# Designing a minibinder against a nitrite reductase small subunit

Target, the small subunit of nitrite reductase (NADH) from Actinomycetes: MHTAEIQLAHQGAWHTVCRYGDLLPGRGVAVLLDGEQIALFRDRAGGLYAVQNYDPFSDAYVLSRGITGSRGEVPVVFSPMYKQAFDLRTGSCLDEETAPDGTPARLLVWPVRVAPPAAR

Starting binder, 90 residues: SFLEDFMSLLYEIVELAEEIDSKLNAKIYSTKVSMIEDSEVKSIKLDEDNVVILNLIDENGEPFTLEISLDAPKEEREELKLMKKLGISQ

Folding the sequences together gives this model.
Amino acid sequence: MHTAEIQLAHQGAWHTVCRYGDLLPGRGVAVLLDGEQIALFRDRAGGLYAVQNYDPFSDAYVLSRGITGSRGEVPVVFSPMYKQAFDLRTGSCLDEETAPDGTPARLLVWPVRVAPPAAR
Amino acid sequence: SFLEDFMSLLYEIVELAEEIDSKLNAKIYSTKVSMIEDSEVKSIKLDEDNVVILNLIDENGEPFTLEISLDAPKEEREELKLMKKLGISQ
Repeated sequence: MHTAEIQLAHQGAWHTVCRYGDLLPGRGVAVLLDGEQIALFRDRAGGLYAVQNYDPFSDAYVLSRGITGSRGEVPVVFSPMYKQAFDLRTGSCLDEETAPDGTPARLLVWPVRVAPPAAR
Repeated sequence: SFLEDFMSLLYEIVELAEEIDSKLNAKIYSTKVSMIEDSEVKSIKLDEDNVVILNLIDENGEPFTLEISLDAPKEEREELKLMKKLGISQ
């Protein structure tokens, strides 16, 4: 499990980006995939989430350093800069509909999995 | 109380980050402090994964939770140790 690979889906293929043991519950990790900075999170139930690391409200690549938690039943990451909550499943901001640049306040998200174990 | 001890830890980390001129870490941990201080704390506990779990009520009366790990990522630990050892923040 701890040496298992974490994979992101992109352009029809799975890409290894880190090991499961690199993810701590309650802390994010930033990885790169094809020029995208992606924040990965593991929740206490073993759920995995991948959202863009770029925070459109602070114009900074910081969401991997955000605070995880929930708003009601919704799993979120709170921006460490201005505290906006982003739904980890959808990337939607729960606090604002629109980012400062006029685009929808919504993070890119990626499917994420633990790679199947290698054959013995 | 555990809450008082946890808040003291967060303040200490903010002070360390400021001492070594790590503005990002200072902001990150200051944000944790402010989110807790601006809220009503319903409960706080430490789970088996070394994560502090806070159940809070915001200014509008809406419930939320924060999950804050006491474990530092390797990169954060090494940066803080190196800068403190070198005395960069004098």

The target site combines three arginines (Arg27, Arg44 and Arg65), a nonpolar patch (Ile67, Phe78, Pro80 and Met81) and exposed loop backbone at Thr68 and Ser70. The binder meets it mainly with its second helix and third strand.

All structures and binding effects here are computed, with no experimental measurements behind them. Each trial is compared with the template, the best design so far.

## 1. L66K

Q: Binder Leu66, in the third strand, rests against target Ile67 and Phe78. What does lysine do there?

A: Predicted binding is much weaker, and the template stays. The binder cannot be placed reliably, probably because a charge is costly to bury against these nonpolar residues.

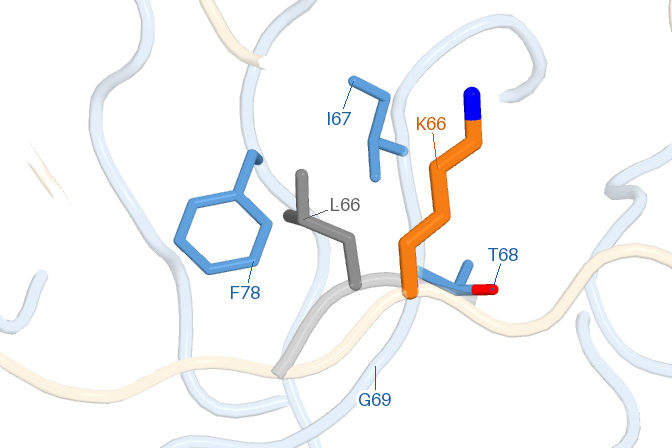
L66K, with the old side chain gray, the new one orange, and target Ile67, Thr68, Gly69 and Phe78 blue. Each close-up shows one of several predicted models, with close polar atoms joined by dashes; the description keeps to bonds found in a majority of the models.

## 2. I68T

Q: Binder Ile68, on the same strand, only grazes target Ile67. How does threonine fare?

A: It weakens predicted binding and is dropped. Thr68 brushes target Pro25, Gly26 and Arg27, while contacts shift elsewhere, including a lost backbone hydrogen bond to target Gly72. The smaller, more polar residue may seat the strand differently.

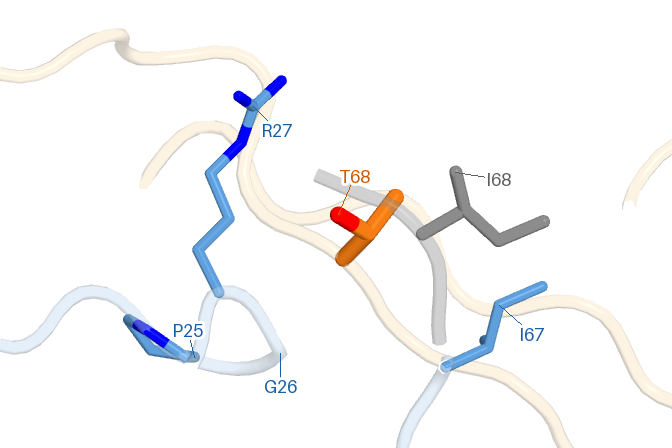
I68T beside target Pro25, Gly26, Arg27 and Ile67.

## 3. E67D

Q: Binder Glu67, in the third strand, forms a salt bridge with target Arg44, pairs with the backbone of target Thr68 and touches target Gly69. What if it is shortened to aspartate?

A: Predicted binding is weaker, so glutamate stays. Asp67 retains only the backbone bond. The lost contacts may account for the cost in this particular template.

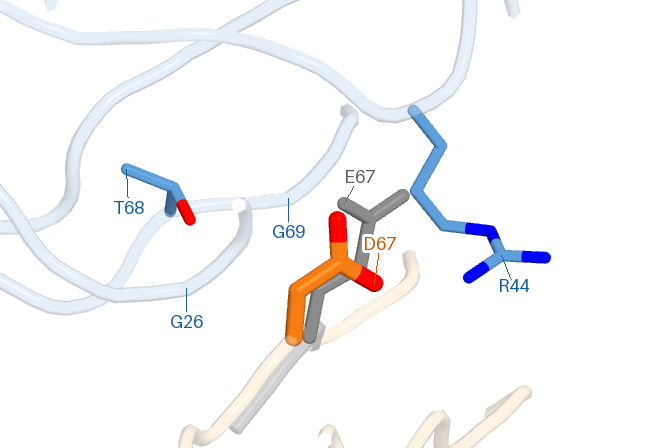
E67D beside target Arg44, Thr68 and Gly69.

## 4. I53V

Q: Binder Ile53, in the second strand, lies against target Arg44. What follows from trimming it to valine?

A: Predicted binding is about the same, and the template stands. Valine keeps the contact, so the extra carbon seems dispensable.

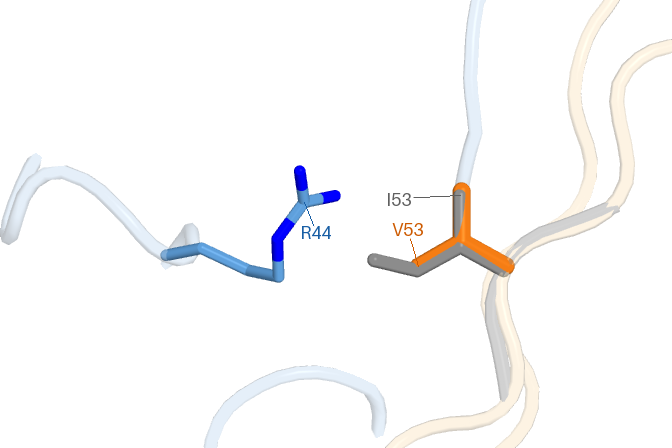
I53V beside target Arg44.

## 5. K32F

Q: Binder Lys32, in the second helix, touches target Ile67 and sits near the like charge of target Arg27. How does phenylalanine compare?

A: Predicted binding weakens, and lysine stays. Phe32 still touches target Ile67 and removes the charge repulsion, so its own contacts do not explain the result.

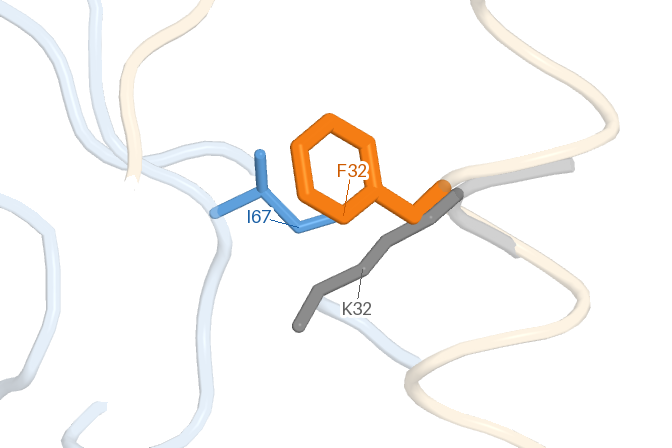
K32F beside target Ile67.

## 6. I28R

Q: Binder Ile28, in the second helix, nestles against target Arg65 and Pro80. What happens with arginine?

A: The change gives weaker predicted binding and is discarded. Arg28 touches target Pro80 but not target Arg65, which switches its salt bridge from binder Glu76 to binder Asp21. A compact nonpolar side chain probably fits this spot better than a long charged one.

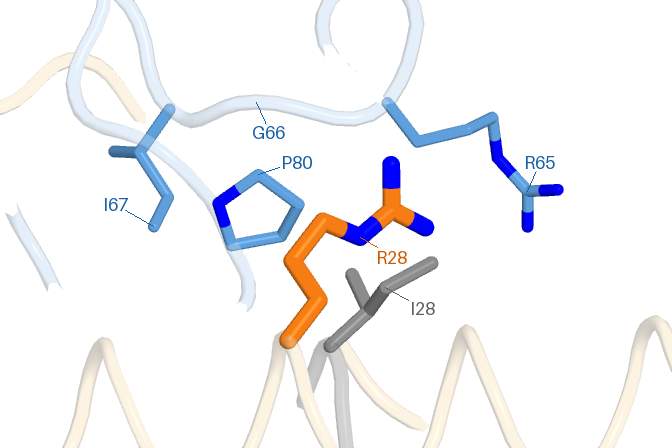
I28R beside target Arg65, Ile67 and Pro80.

## 7. D21N/E76R

Q: Binder Asp21, in a loop, has no lasting target contact, while binder Glu76, in the third helix, forms salt bridges with target Arg27 and Arg65. What if they become asparagine and arginine?

A: Predicted binding is far weaker, and neither change is kept. Asn21 skims target Arg65, and Arg76 loses both bridges. Reversing a charge near two arginines is a likely cause, though the changes are not tested separately.

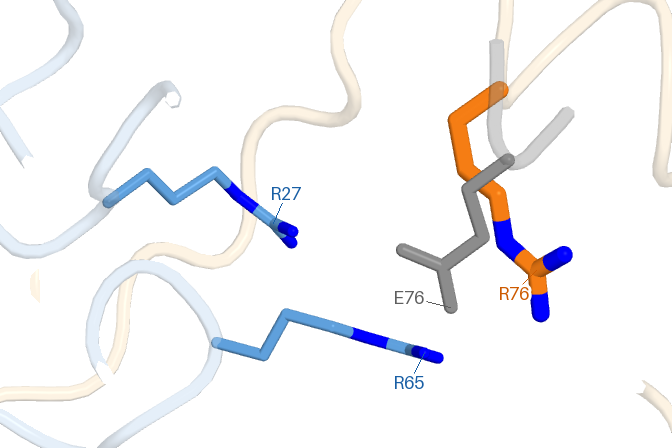
E76R beside target Arg27 and Arg65.

## 8. T31W

Q: Binder Thr31, in the second helix, touches target Pro80 and Lys83 and hydrogen-bonds to that proline's backbone. What does tryptophan do?

A: It makes predicted binding much weaker, so threonine stays. Trp31 adds contact with target Met81, but the hydrogen bond disappears, as does one from binder Lys27 to that methionine's backbone. Extra bulk apparently cannot replace these bonds.

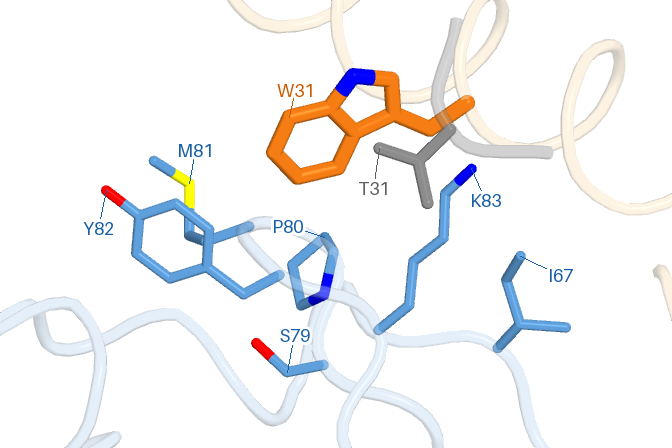
T31W beside target Pro80, Met81 and Lys83.

## 9. N25D

Q: Binder Asn25, in the second helix, hydrogen-bonds to target Arg65. How does aspartate fare?

A: Predicted binding is stronger, and N25D enters the template. The hydrogen bond becomes a salt bridge. Aspartate probably helps by adding a complementary charge with almost no change in shape.

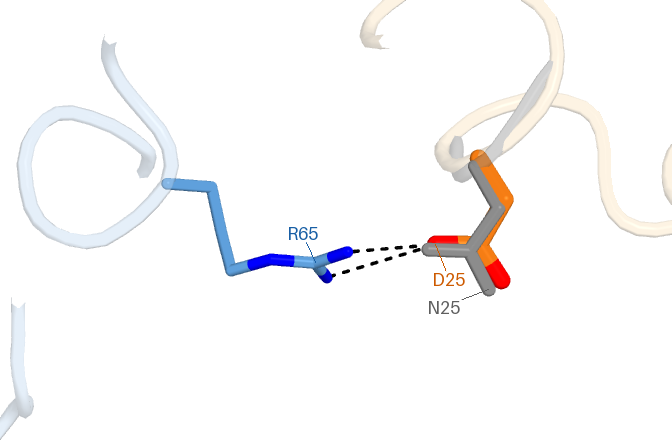
N25D beside target Arg65.

## 10. T65V/E67D

Q: In the third strand, binder Thr65 bonds to target Ser70 through both backbone and side chain, while binder Glu67 now holds only its backbone bond to target Thr68. What do valine and aspartate do together?

A: They strengthen predicted binding, and both are carried forward. The backbone pairing survives, though the threonine's side-chain bonds go. Asp67 lies against target Arg44 and takes over its salt bridge from binder Asp47. Valine favors strands and may help position the aspartate. E67D alone weakens predicted binding in the earlier template, so context seems to matter, and neither change earns sole credit.

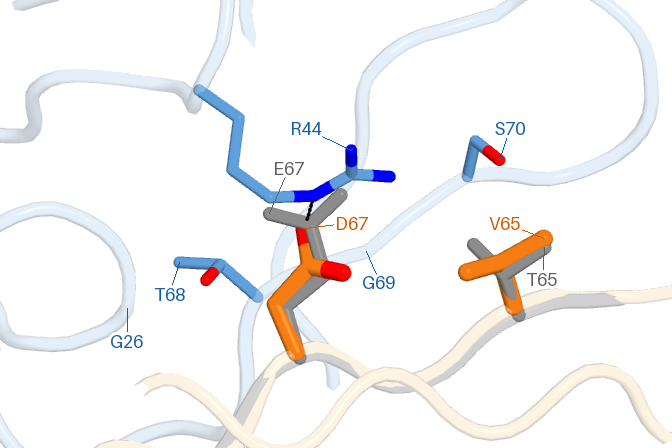
T65V/E67D beside target Arg44, Thr68 and Ser70.

## 11. M7I

Q: Binder Met7, in the first helix, makes no regular contact with the target. What if it becomes isoleucine?

A: Predicted binding is much weaker, and methionine stays. Ile7 has no regular contact either, so the interface offers no explanation. The branched side chain might disturb the binder's own fold.

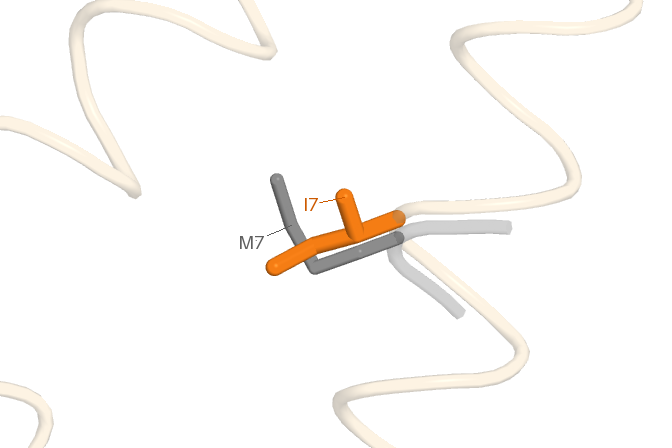
M7I, with no target residue near enough to draw.

## 12. M83K

Q: Binder Met83, in the third helix, also lacks a regular target contact. What if it becomes lysine?

A: Stronger predicted binding brings M83K into the template. The lysine itself has no lasting contact, but the third strand gains hydrogen bonds to target Thr68 and Gly26, and binder Ile68 settles against target Ile67. The benefit is presumably indirect.

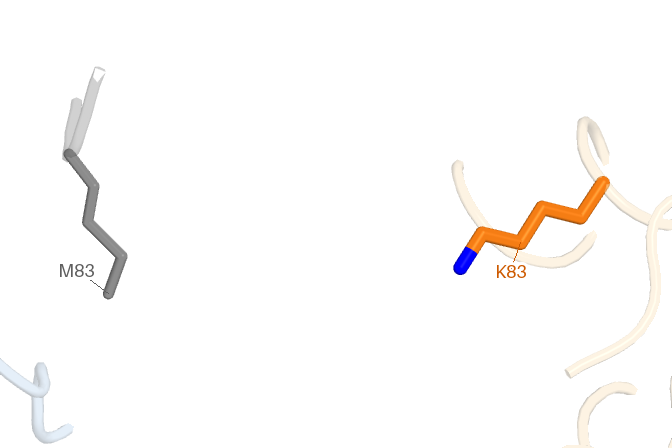
M83K, with the old binder laid onto the new pose and no target residue near enough to draw.

## 13. I53V

Q: Binder Ile53 still leans on target Arg44 from the second strand. How does valine fare in the current template?

A: Predicted binding is essentially unchanged, and isoleucine stays. Valine again preserves the contact, suggesting that either side chain suffices.

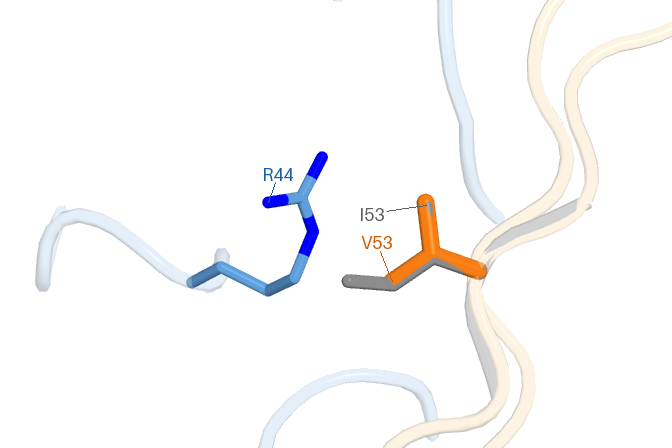
I53V beside target Arg44.

## 14. D67S

Q: Binder Asp67, in the third strand, has packing and a salt bridge with target Arg44, plus two backbone hydrogen bonds to target Thr68. What does serine do?

A: Predicted binding holds about level, so aspartate remains. Ser67 keeps both hydrogen bonds but releases target Arg44, which pairs with binder Asp47 again. That exchange may offset the loss.

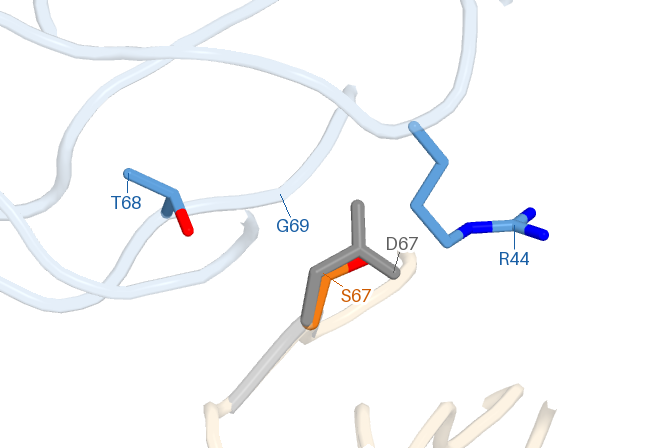
D67S beside target Arg44, Thr68 and Gly69.

## 15. T31I

Q: Binder Thr31, in the second helix, still touches target Pro80 and Lys83 and bonds to the proline's backbone. How does isoleucine compare?

A: Predicted binding is far weaker, and the change is dropped. Ile31 touches only target Lys83. Isoleucine is branched like threonine but larger and without a hydroxyl, which suggests that this spot needs a small hydrogen-bond donor.

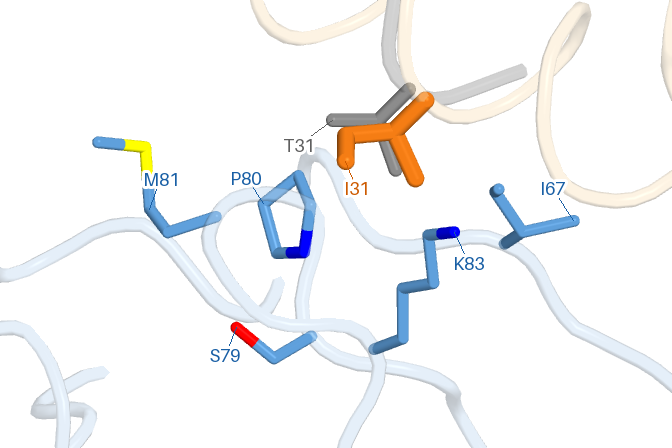
T31I beside target Pro80, Met81 and Lys83.

## 16. I28E

Q: Binder Ile28 still meets target Arg65 and Pro80 from the second helix. What happens with glutamate?

A: The result is much weaker predicted binding, and isoleucine stays. Glu28 gains a salt bridge with target Arg65 but leaves target Pro80, and the strand contacts gained in trial 12 vanish. As with arginine, charge seems a poor substitute for nonpolar packing.

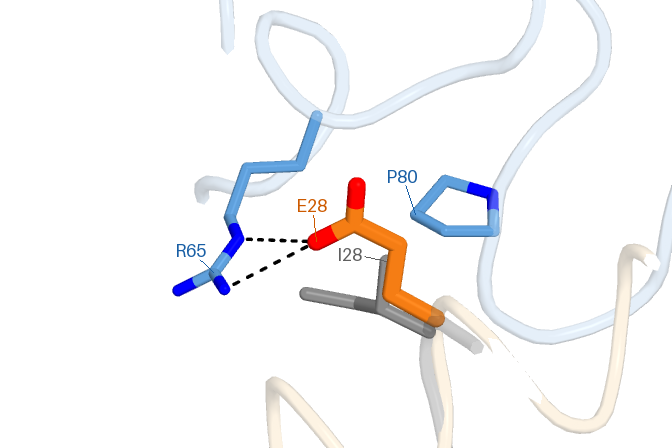
I28E beside target Arg65 and Pro80.

## The final design

The best design carries N25D/T65V/E67D/M83K, and its predicted binding is much stronger than the starting binder's, with a confidently modelled interface.

Final sequence: SFLEDFMSLLYEIVELAEEIDSKLDAKIYSTKVSMIEDSEVKSIKLDEDNVVILNLIDENGEPFVLDISLDAPKEEREELKLKKKLGISQ

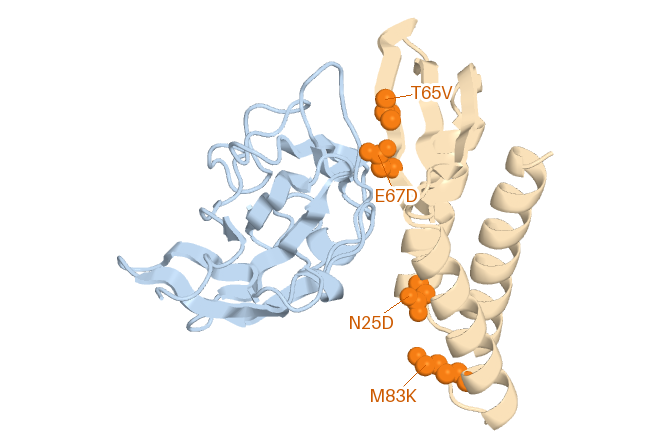
The final complex, with the target pale blue, the binder pale orange and the side chains that differ from the start as orange spheres.

## What this target wants

The predictions favor nonpolar binder residues at the patch: Leu66 against target Ile67 and Phe78, and Ile28 against target Pro80 and Arg65. Binder Thr31 supplies a small hydroxyl-bearing side chain for the backbone of target Pro80.

Around this core, they favor acids facing the arginines: binder Asp25 and Glu76 at target Arg65, and binder Glu75, never varied, at target Arg27. The binder's third strand pairs with the backbone of target Ser70 and Thr68 through Val65 and Asp67. Serine is tolerated at binder position 67, as is valine at 53.

They disfavor charge at binder positions 28 and 66, larger nonpolar residues at 31, phenylalanine at 32, threonine at 68 and the paired loss of acids at 21 and 76. Away from the interface, they favor keeping binder Met7 and placing lysine at binder position 83.